A helical minibinder against a bacterial anti-sigma factor antagonist

The starting design is a 76-residue minibinder that lays side chains from four helices against its target, a bacterial anti-sigma factor antagonist.

Target: MKTKVLEKYNAVIIELKGDVMGGDDTKEFNQLLHKLIEEGKKNVVIDLGEVKFMNSSGLGMLISGLTTIKRENGSLKLANVTERIESLLIITKLITIFESYDSVDEAIKSFS

Starting design: QSVVEELERQLEEFEKFNDEQSRILRKFYREALDEFIREEGDSDNRAKAIDKVAELFGKKLVESPEYEALLKKLQD

Folding the sequences together gives this model.
Amino acid sequence: MKTKVLEKYNAVIIELKGDVMGGDDTKEFNQLLHKLIEEGKKNVVIDLGEVKFMNSSGLGMLISGLTTIKRENGSLKLANVTERIESLLIITKLITIFESYDSVDEAIKSFS
Amino acid sequence: QSVVEELERQLEEFEKFNDEQSRILRKFYREALDEFIREEGDSDNRAKAIDKVAELFGKKLVESPEYEALLKKLQD
Repeated sequence: MKTKVLEKYNAVIIELKGDVMGGDDTKEFNQLLHKLIEEGKKNVVIDLGEVKFMNSSGLGMLISGLTTIKRENGSLKLANVTERIESLLIITKLITIFESYDSVDEAIKSFS
Repeated sequence: QSVVEELERQLEEFEKFNDEQSRILRKFYREALDEFIREEGDSDNRAKAIDKVAELFGKKLVESPEYEALLKKLQD
């Protein structure tokens, strides 16, 4: 998994690329979120547009991130969910848990 | 290596996490992968195998009371 962090308006955009399969990626992702929280940056968008595959460990990573941000009164939203990833969210009923937007800009607008 | 061996290795890395959430997800993913192996064996098509295992995983997961409880916690 490749990760790129951007800031736009009042949000932090975390772009993920490749396969999201957990493992060491989960640790790095959690560390990034804790750093953002320490910096007072609690509006987070996860851009999934370049994610090809995700397994159960990748889902665990997203759930852990959501839990971590919500505990600190922040928001974590998804953007650019691909057809394969959307199907995974639907069949696991996580589509009702995560707020998902067609674009990063739409997700950013939702924080106001 | 084969697609099944790849999926098995990824699942083994997940075994290192012992929180309740990880345990629930790992349990039902293991069951889905075992069923996939029994019914279809190893596959030449990585995308098709991942999609089929994900389908089996989702069905087993959402039928589970453990996962239903997890979803309720997440909605709060």

The binder's first two helices meet the target at Met21 and along the stretch from Asn55 to Ile63. The third covers target Phe53 and Thr92 and forms salt bridges to Asp19 and Arg84, while the fourth lies against target Thr92, Lys93 and Ile97. All structures, and all verdicts on whether binding rises, falls or holds, come from computation rather than measurement. Each round mutates the best binder so far, which I call the template.

1. Isoleucine in place of Gln21, with tryptophan in place of Val62, is a probable impairment, and a large one. In the template, Gln21 hydrogen-bonds to the backbone of target Gly60, and Val62 rests against target Thr92 and Lys93. The variant cannot be placed reliably on the target. An indole may be too bulky for the valine's site, but either mutation could be responsible.

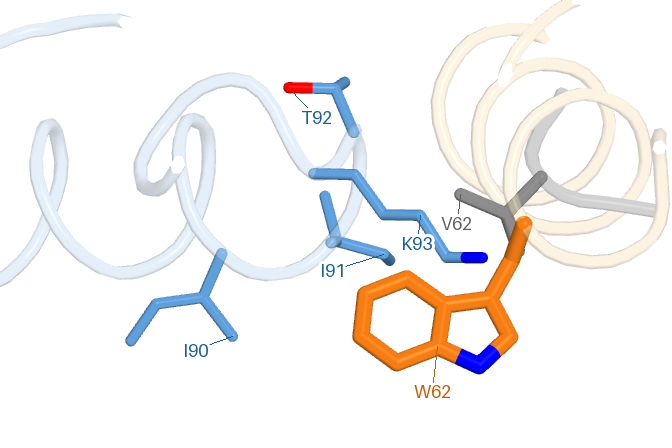
Tryptophan in place of Val62 near target Ile91, Thr92 and Lys93, with the old side chain gray, the new one orange and target residues blue. Each close-up shows one of several predicted models, with close polar atoms joined by dashes; the description keeps to bonds found in a majority of the models.

2. The predicted effect of alanine in place of Gln21 and glutamine in place of Asp76 is a gain in affinity. Ala21, in helix 2, gives up the hydrogen bond to target Gly60 but still touches Ile63. At the C-terminus, where aspartate only grazed target Lys70, Gln76 makes a backbone hydrogen bond to it. Binder Leu25 also settles against target Leu59. I cannot divide the credit, and both mutations enter the template.

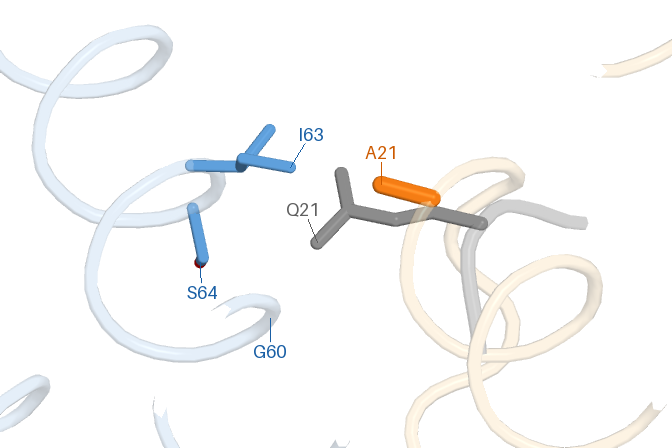
Alanine in place of Gln21, beside target Gly60, Ile63 and Ser64.

3. With leucine in place of Phe14 and serine in place of Leu25, predicted affinity comes out far behind the template's. Phe14, in helix 1, had touched target Ser57, and Leu25, in helix 2, target Leu59. No dependable complex emerges. Losing the hydrophobic contact between the leucines is a plausible cause, though this pairing does not isolate it.

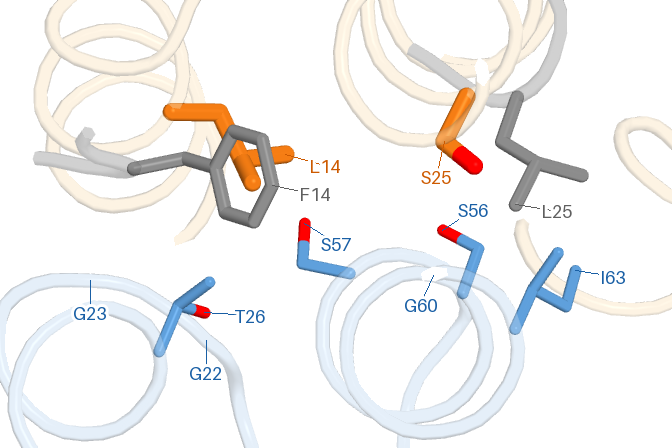
Leucine in place of Phe14 and serine in place of Leu25, with target Ser56, Ser57, Gly60 and Ile63.

4. If phenylalanine were put in place of Tyr67, binding would probably be severely compromised. This helix 4 tyrosine leans on target Thr92 and hydrogen-bonds to its backbone. Phenylalanine removes only the hydroxyl, yet the binder no longer docks convincingly, so I infer that the hydrogen bond is an important anchor.

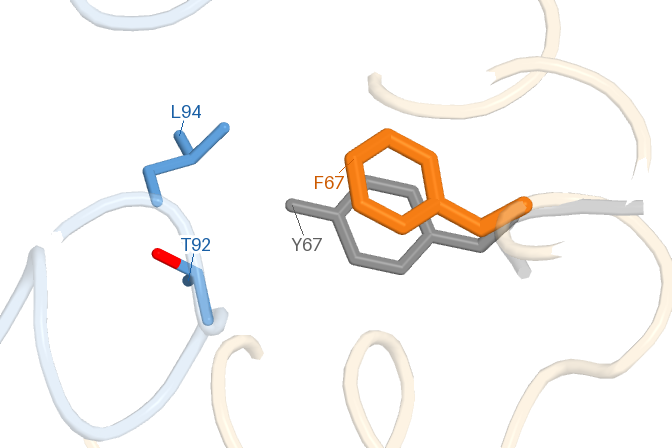
Phenylalanine in place of Tyr67, laid onto the earlier design's pose, beside target Thr92 and Leu94.

5. When glycine is introduced in place of Val62, the modelled complex is much weaker, and its arrangement is uncertain. Glycine has no side chain to offer target Thr92 and Lys93, and its flexibility may also loosen the end of helix 3.

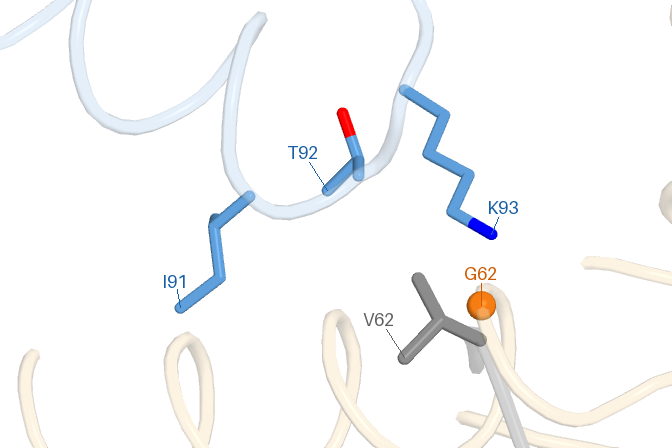
Glycine in place of Val62, facing target Ile91, Thr92 and Lys93.

6. Leucine in place of Gln75 has a computed effect that is strongly unfavorable for binding. Gln75, at the end of helix 4, lies against target Ile97, which would seem a reasonable neighbor for leucine. The variant has no trustworthy placement, however, and the contacts do not explain why.

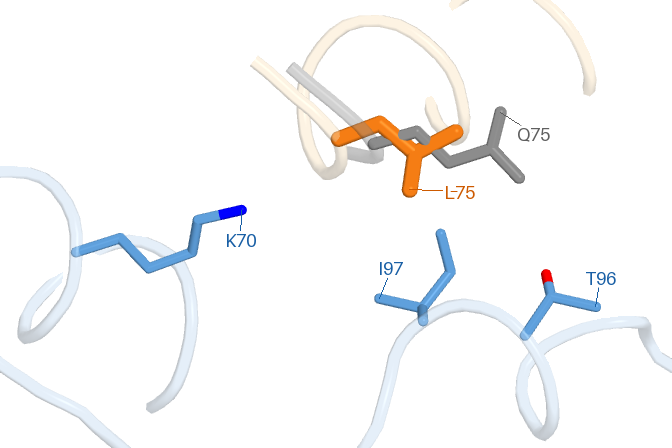
Leucine in place of Gln75, with target Lys70, Thr96 and Ile97.

7. Valine in place of Ala47, with aspartate in place of Val62, is probably a major impairment. These helix 3 positions had met target Phe53 and the Thr92–Lys93 segment, respectively, and the variant's binding geometry is unresolved. Partly burying a carboxylate could be costly, as could a β-branched side chain in the helix beside target Phe53.

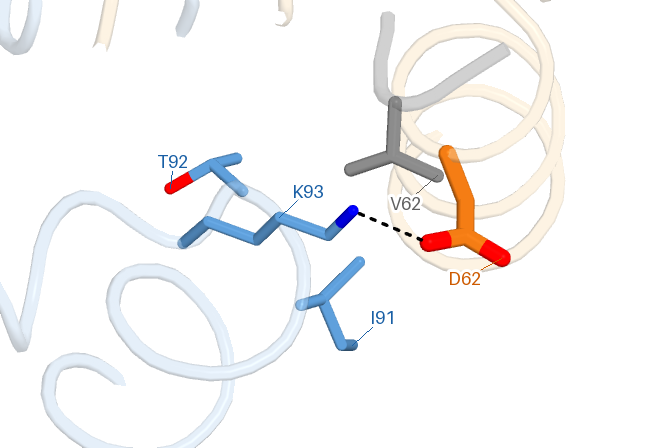
Aspartate in place of Val62, near target Ile91, Thr92 and Lys93.

8. The expected effect of serine in place of Phe14 is that binding gets stronger. The ring had rested on target Ser57, which the serine only brushes, while elsewhere binder Asp51 draws against target Arg84. A small polar residue may suit this polar spot better, although the local contacts hardly account for the gain. Ser14 is carried forward.

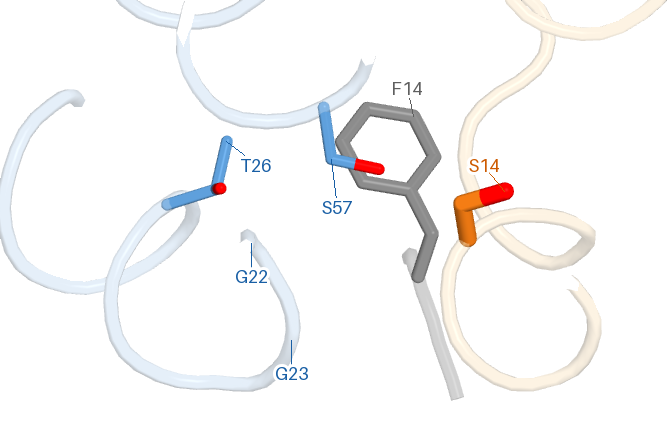
Serine in place of Phe14, with target Gly22, Gly23, Thr26 and Ser57.

9. With glutamate in place of Phe17, expected affinity comes out ahead of the template's. From the loop after helix 1, the phenylalanine had contacted target Gly23 and Thr26. Glutamate stays against Thr26 and hydrogen-bonds to both it and target Ser57. Pairing a carboxylate with these hydroxyl-bearing residues seems to outweigh a lost salt bridge between binder Lys16 and target Asp24. Glu17 joins the template.

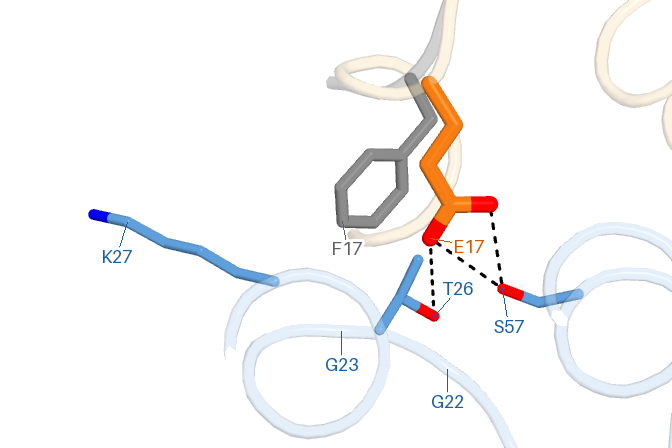
Glutamate in place of Phe17, among target Gly23, Thr26, Lys27 and Ser57.

10. If methionine stood in place of Arg46 and glycine in place of Ala54, binding would probably be badly compromised. Methionine forfeits the salt bridge to target Asp19 and finds no lasting partner. Ala54 had skimmed target Leu88 and Ile91, whereas glycine skims only Ile91. Binder Tyr29 and Tyr67 also lose their packing against target Asn55 and Thr92, respectively. Both the missing charge and a more flexible helix 3 could contribute.

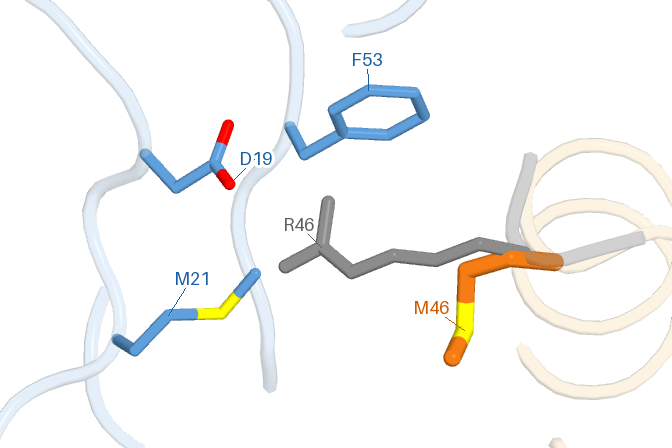
Methionine in place of Arg46, near target Asp19, Met21 and Phe53.

11. When alanine is introduced in place of Arg26 and asparagine in place of Ala54, the predicted complex is tighter. Arg26, in helix 2, had only grazed target Ser56, and alanine makes no persistent contact. Asn54 reaches across to hydrogen-bond with the backbone of target Met54 and lies against Leu88, making it the likelier contributor. Elsewhere, binder Ser14 gains a hydrogen bond to target Ser57 and binder Ile50 meets target Met21, while Glu17 lets go of target Thr26 and Ser57. Both mutations are kept.

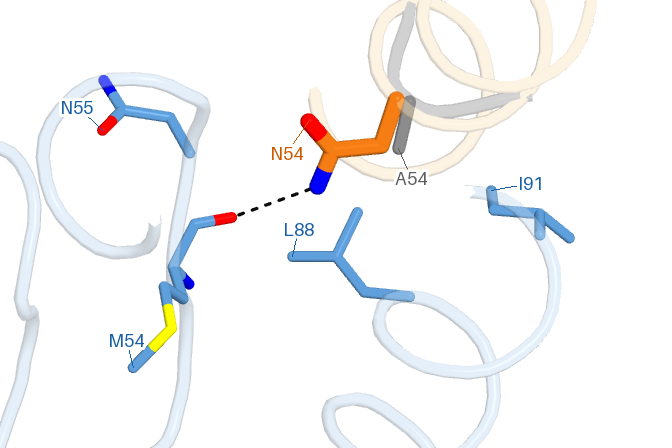
Asparagine in place of Ala54, with target Met54, Asn55, Leu88 and Ile91.

12. Leucine in place of Gln75, now on the current template, has a computed effect that is about neutral. Leucine touches target Ile97 just as glutamine does, and the template keeps Gln75. The same mutation fared very badly in round 6, so its effect appears to depend on the rest of the binder.

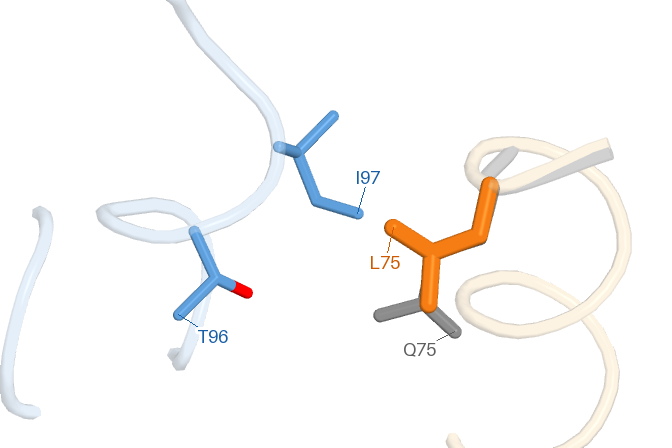
Leucine in place of Gln75, beside target Thr96 and Ile97.

13. Alanine in place of Tyr67 is a probable impairment, and a severe one. It removes both the ring that rests on target Thr92 and the hydroxyl that bonds to that residue's backbone, and no credible docking remains. This agrees with round 4, where deleting the hydroxyl was enough.

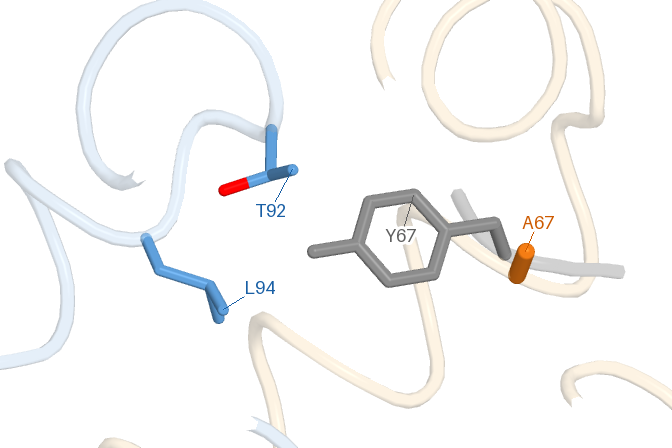
Alanine in place of Tyr67, laid onto the earlier design's pose, near target Thr92 and Leu94.

14. Aspartate in place of Glu55, together with phenylalanine in place of Leu61, is predicted to weaken binding. Both helix 3 positions gain contact: Asp55 sits more closely against target Ile91, and Phe61 reaches target Leu94 as well as Thr92. But binder Tyr67 loses its hydrogen bond and packing with Thr92, shifting to target Lys93, and binder Asp51 eases off target Arg84. I suspect the new ring displaces the tyrosine, though neither mutation is tested alone.

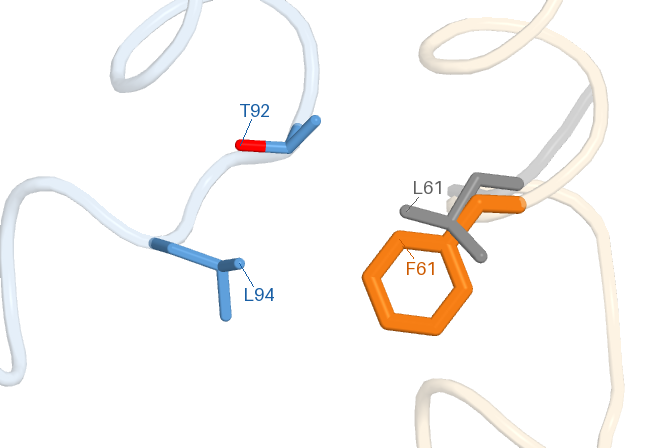
Phenylalanine in place of Leu61, with target Thr92 and Leu94.

15. With phenylalanine in place of Ile50, predicted affinity comes out behind the template's. Either side chain extends from helix 3 onto target Met21 and Phe53, so the contacts leave the loss unexplained. The flat, larger ring may simply fit this hydrophobic patch less well.

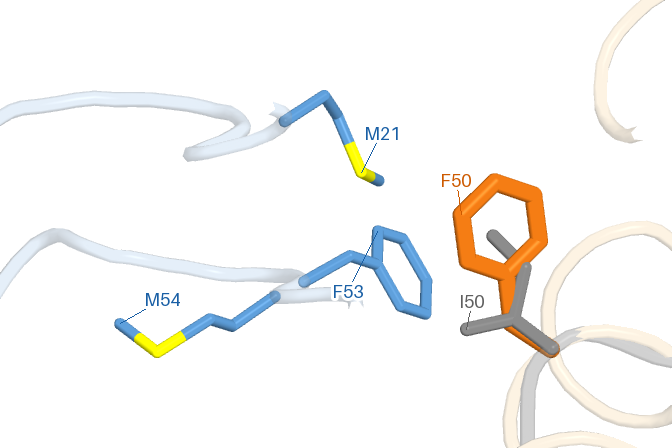
Phenylalanine in place of Ile50, facing target Met21, Phe53 and Met54.

16. If phenylalanine were put in place of Gly58 and lysine in place of Val62, binding would probably suffer greatly. Phe58 covers target Leu88, Ile91 and Thr92, a surface the glycine scarcely reached, but Lys62 abandons the valine's contacts with target Thr92 and Lys93. Binder Asp51, Asn54 and Phe57 all lose packing along helix 3. Binder Glu68 gains a salt bridge to target Lys93, while binder Glu13 meets target Gly23 and nears the like-charged Asp24. The ring may wedge the helix away, or the lysine may be repelled by target Lys93.

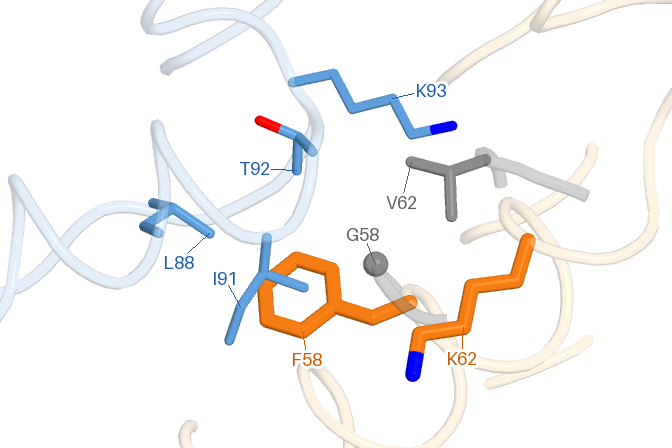
Phenylalanine in place of Gly58 and lysine in place of Val62, along target Leu88, Ile91, Thr92 and Lys93.

17. When aspartate is introduced in place of Asn54, the modelled complex is weaker. Aspartate forms a salt bridge with target Arg84 but gives up the backbone of target Met54 and the contact with Leu88. Binder Arg46 also loses its salt bridge to target Asp19, and binder Tyr29 leaves target Asn55, although Glu17 gains a hydrogen bond to the backbone of target Gly23. Since the two side chains are nearly the same shape, asparagine's ability to donate a hydrogen bond probably matters.

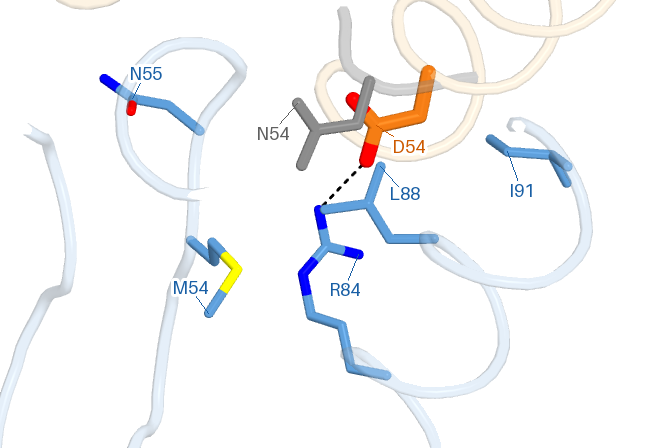
Aspartate in place of Asn54, with target Met54, Asn55, Arg84 and Leu88.

The best design overall is the template from round 11, which is predicted to bind far better than the start, with a confidently modelled interface. It carries Ser14, Glu17, Ala21, Ala26, Asn54 and Gln76.

Final design: QSVVEELERQLEESEKENDEASRILAKFYREALDEFIREEGDSDNRAKAIDKVNELFGKKLVESPEYEALLKKLQQ

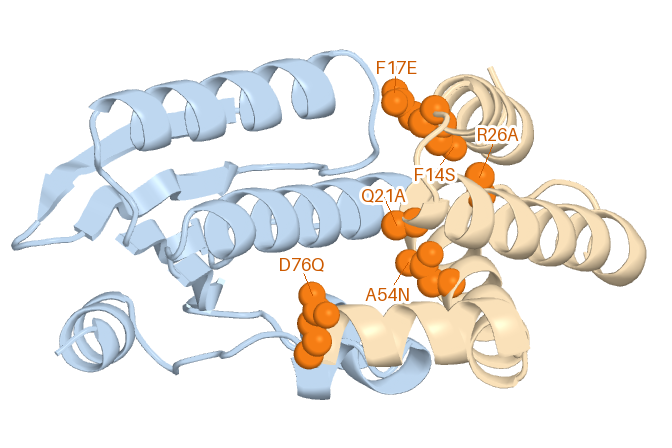
The whole final complex, with the target pale blue, the binder pale orange and side chains that differ from the start as orange spheres.

The predictions favor a binder that fits closely around target Thr92 and Lys93. That means tyrosine at binder position 67, its hydroxyl reaching the target backbone, supported by the aliphatic side chains of Leu61 and Val62. Earlier in helix 3, they favor isoleucine at 50 over target Met21 and Phe53, and a neutral amide at 54 for the backbone of target Met54. Binder Arg46 and Asp51 complement the charges of target Asp19 and Arg84. Binder Leu25, Tyr29, Phe57, Leu71 and Leu74 supply further packing, though none is varied on its own. Near target Thr26 and Ser57, polar residues at binder positions 14 and 17 are preferred to phenylalanine.

The predictions argue against removing the Tyr67 hydroxyl, reducing Val62 to glycine, putting phenylalanine at 50 or putting aspartate at 54. Bulky or charged residues at 62 and aromatic rings at 58 or 61 are also suspect, though they appear only in paired mutations. On this target, added contact tends not to improve predicted binding when the existing anchors are disturbed along with it.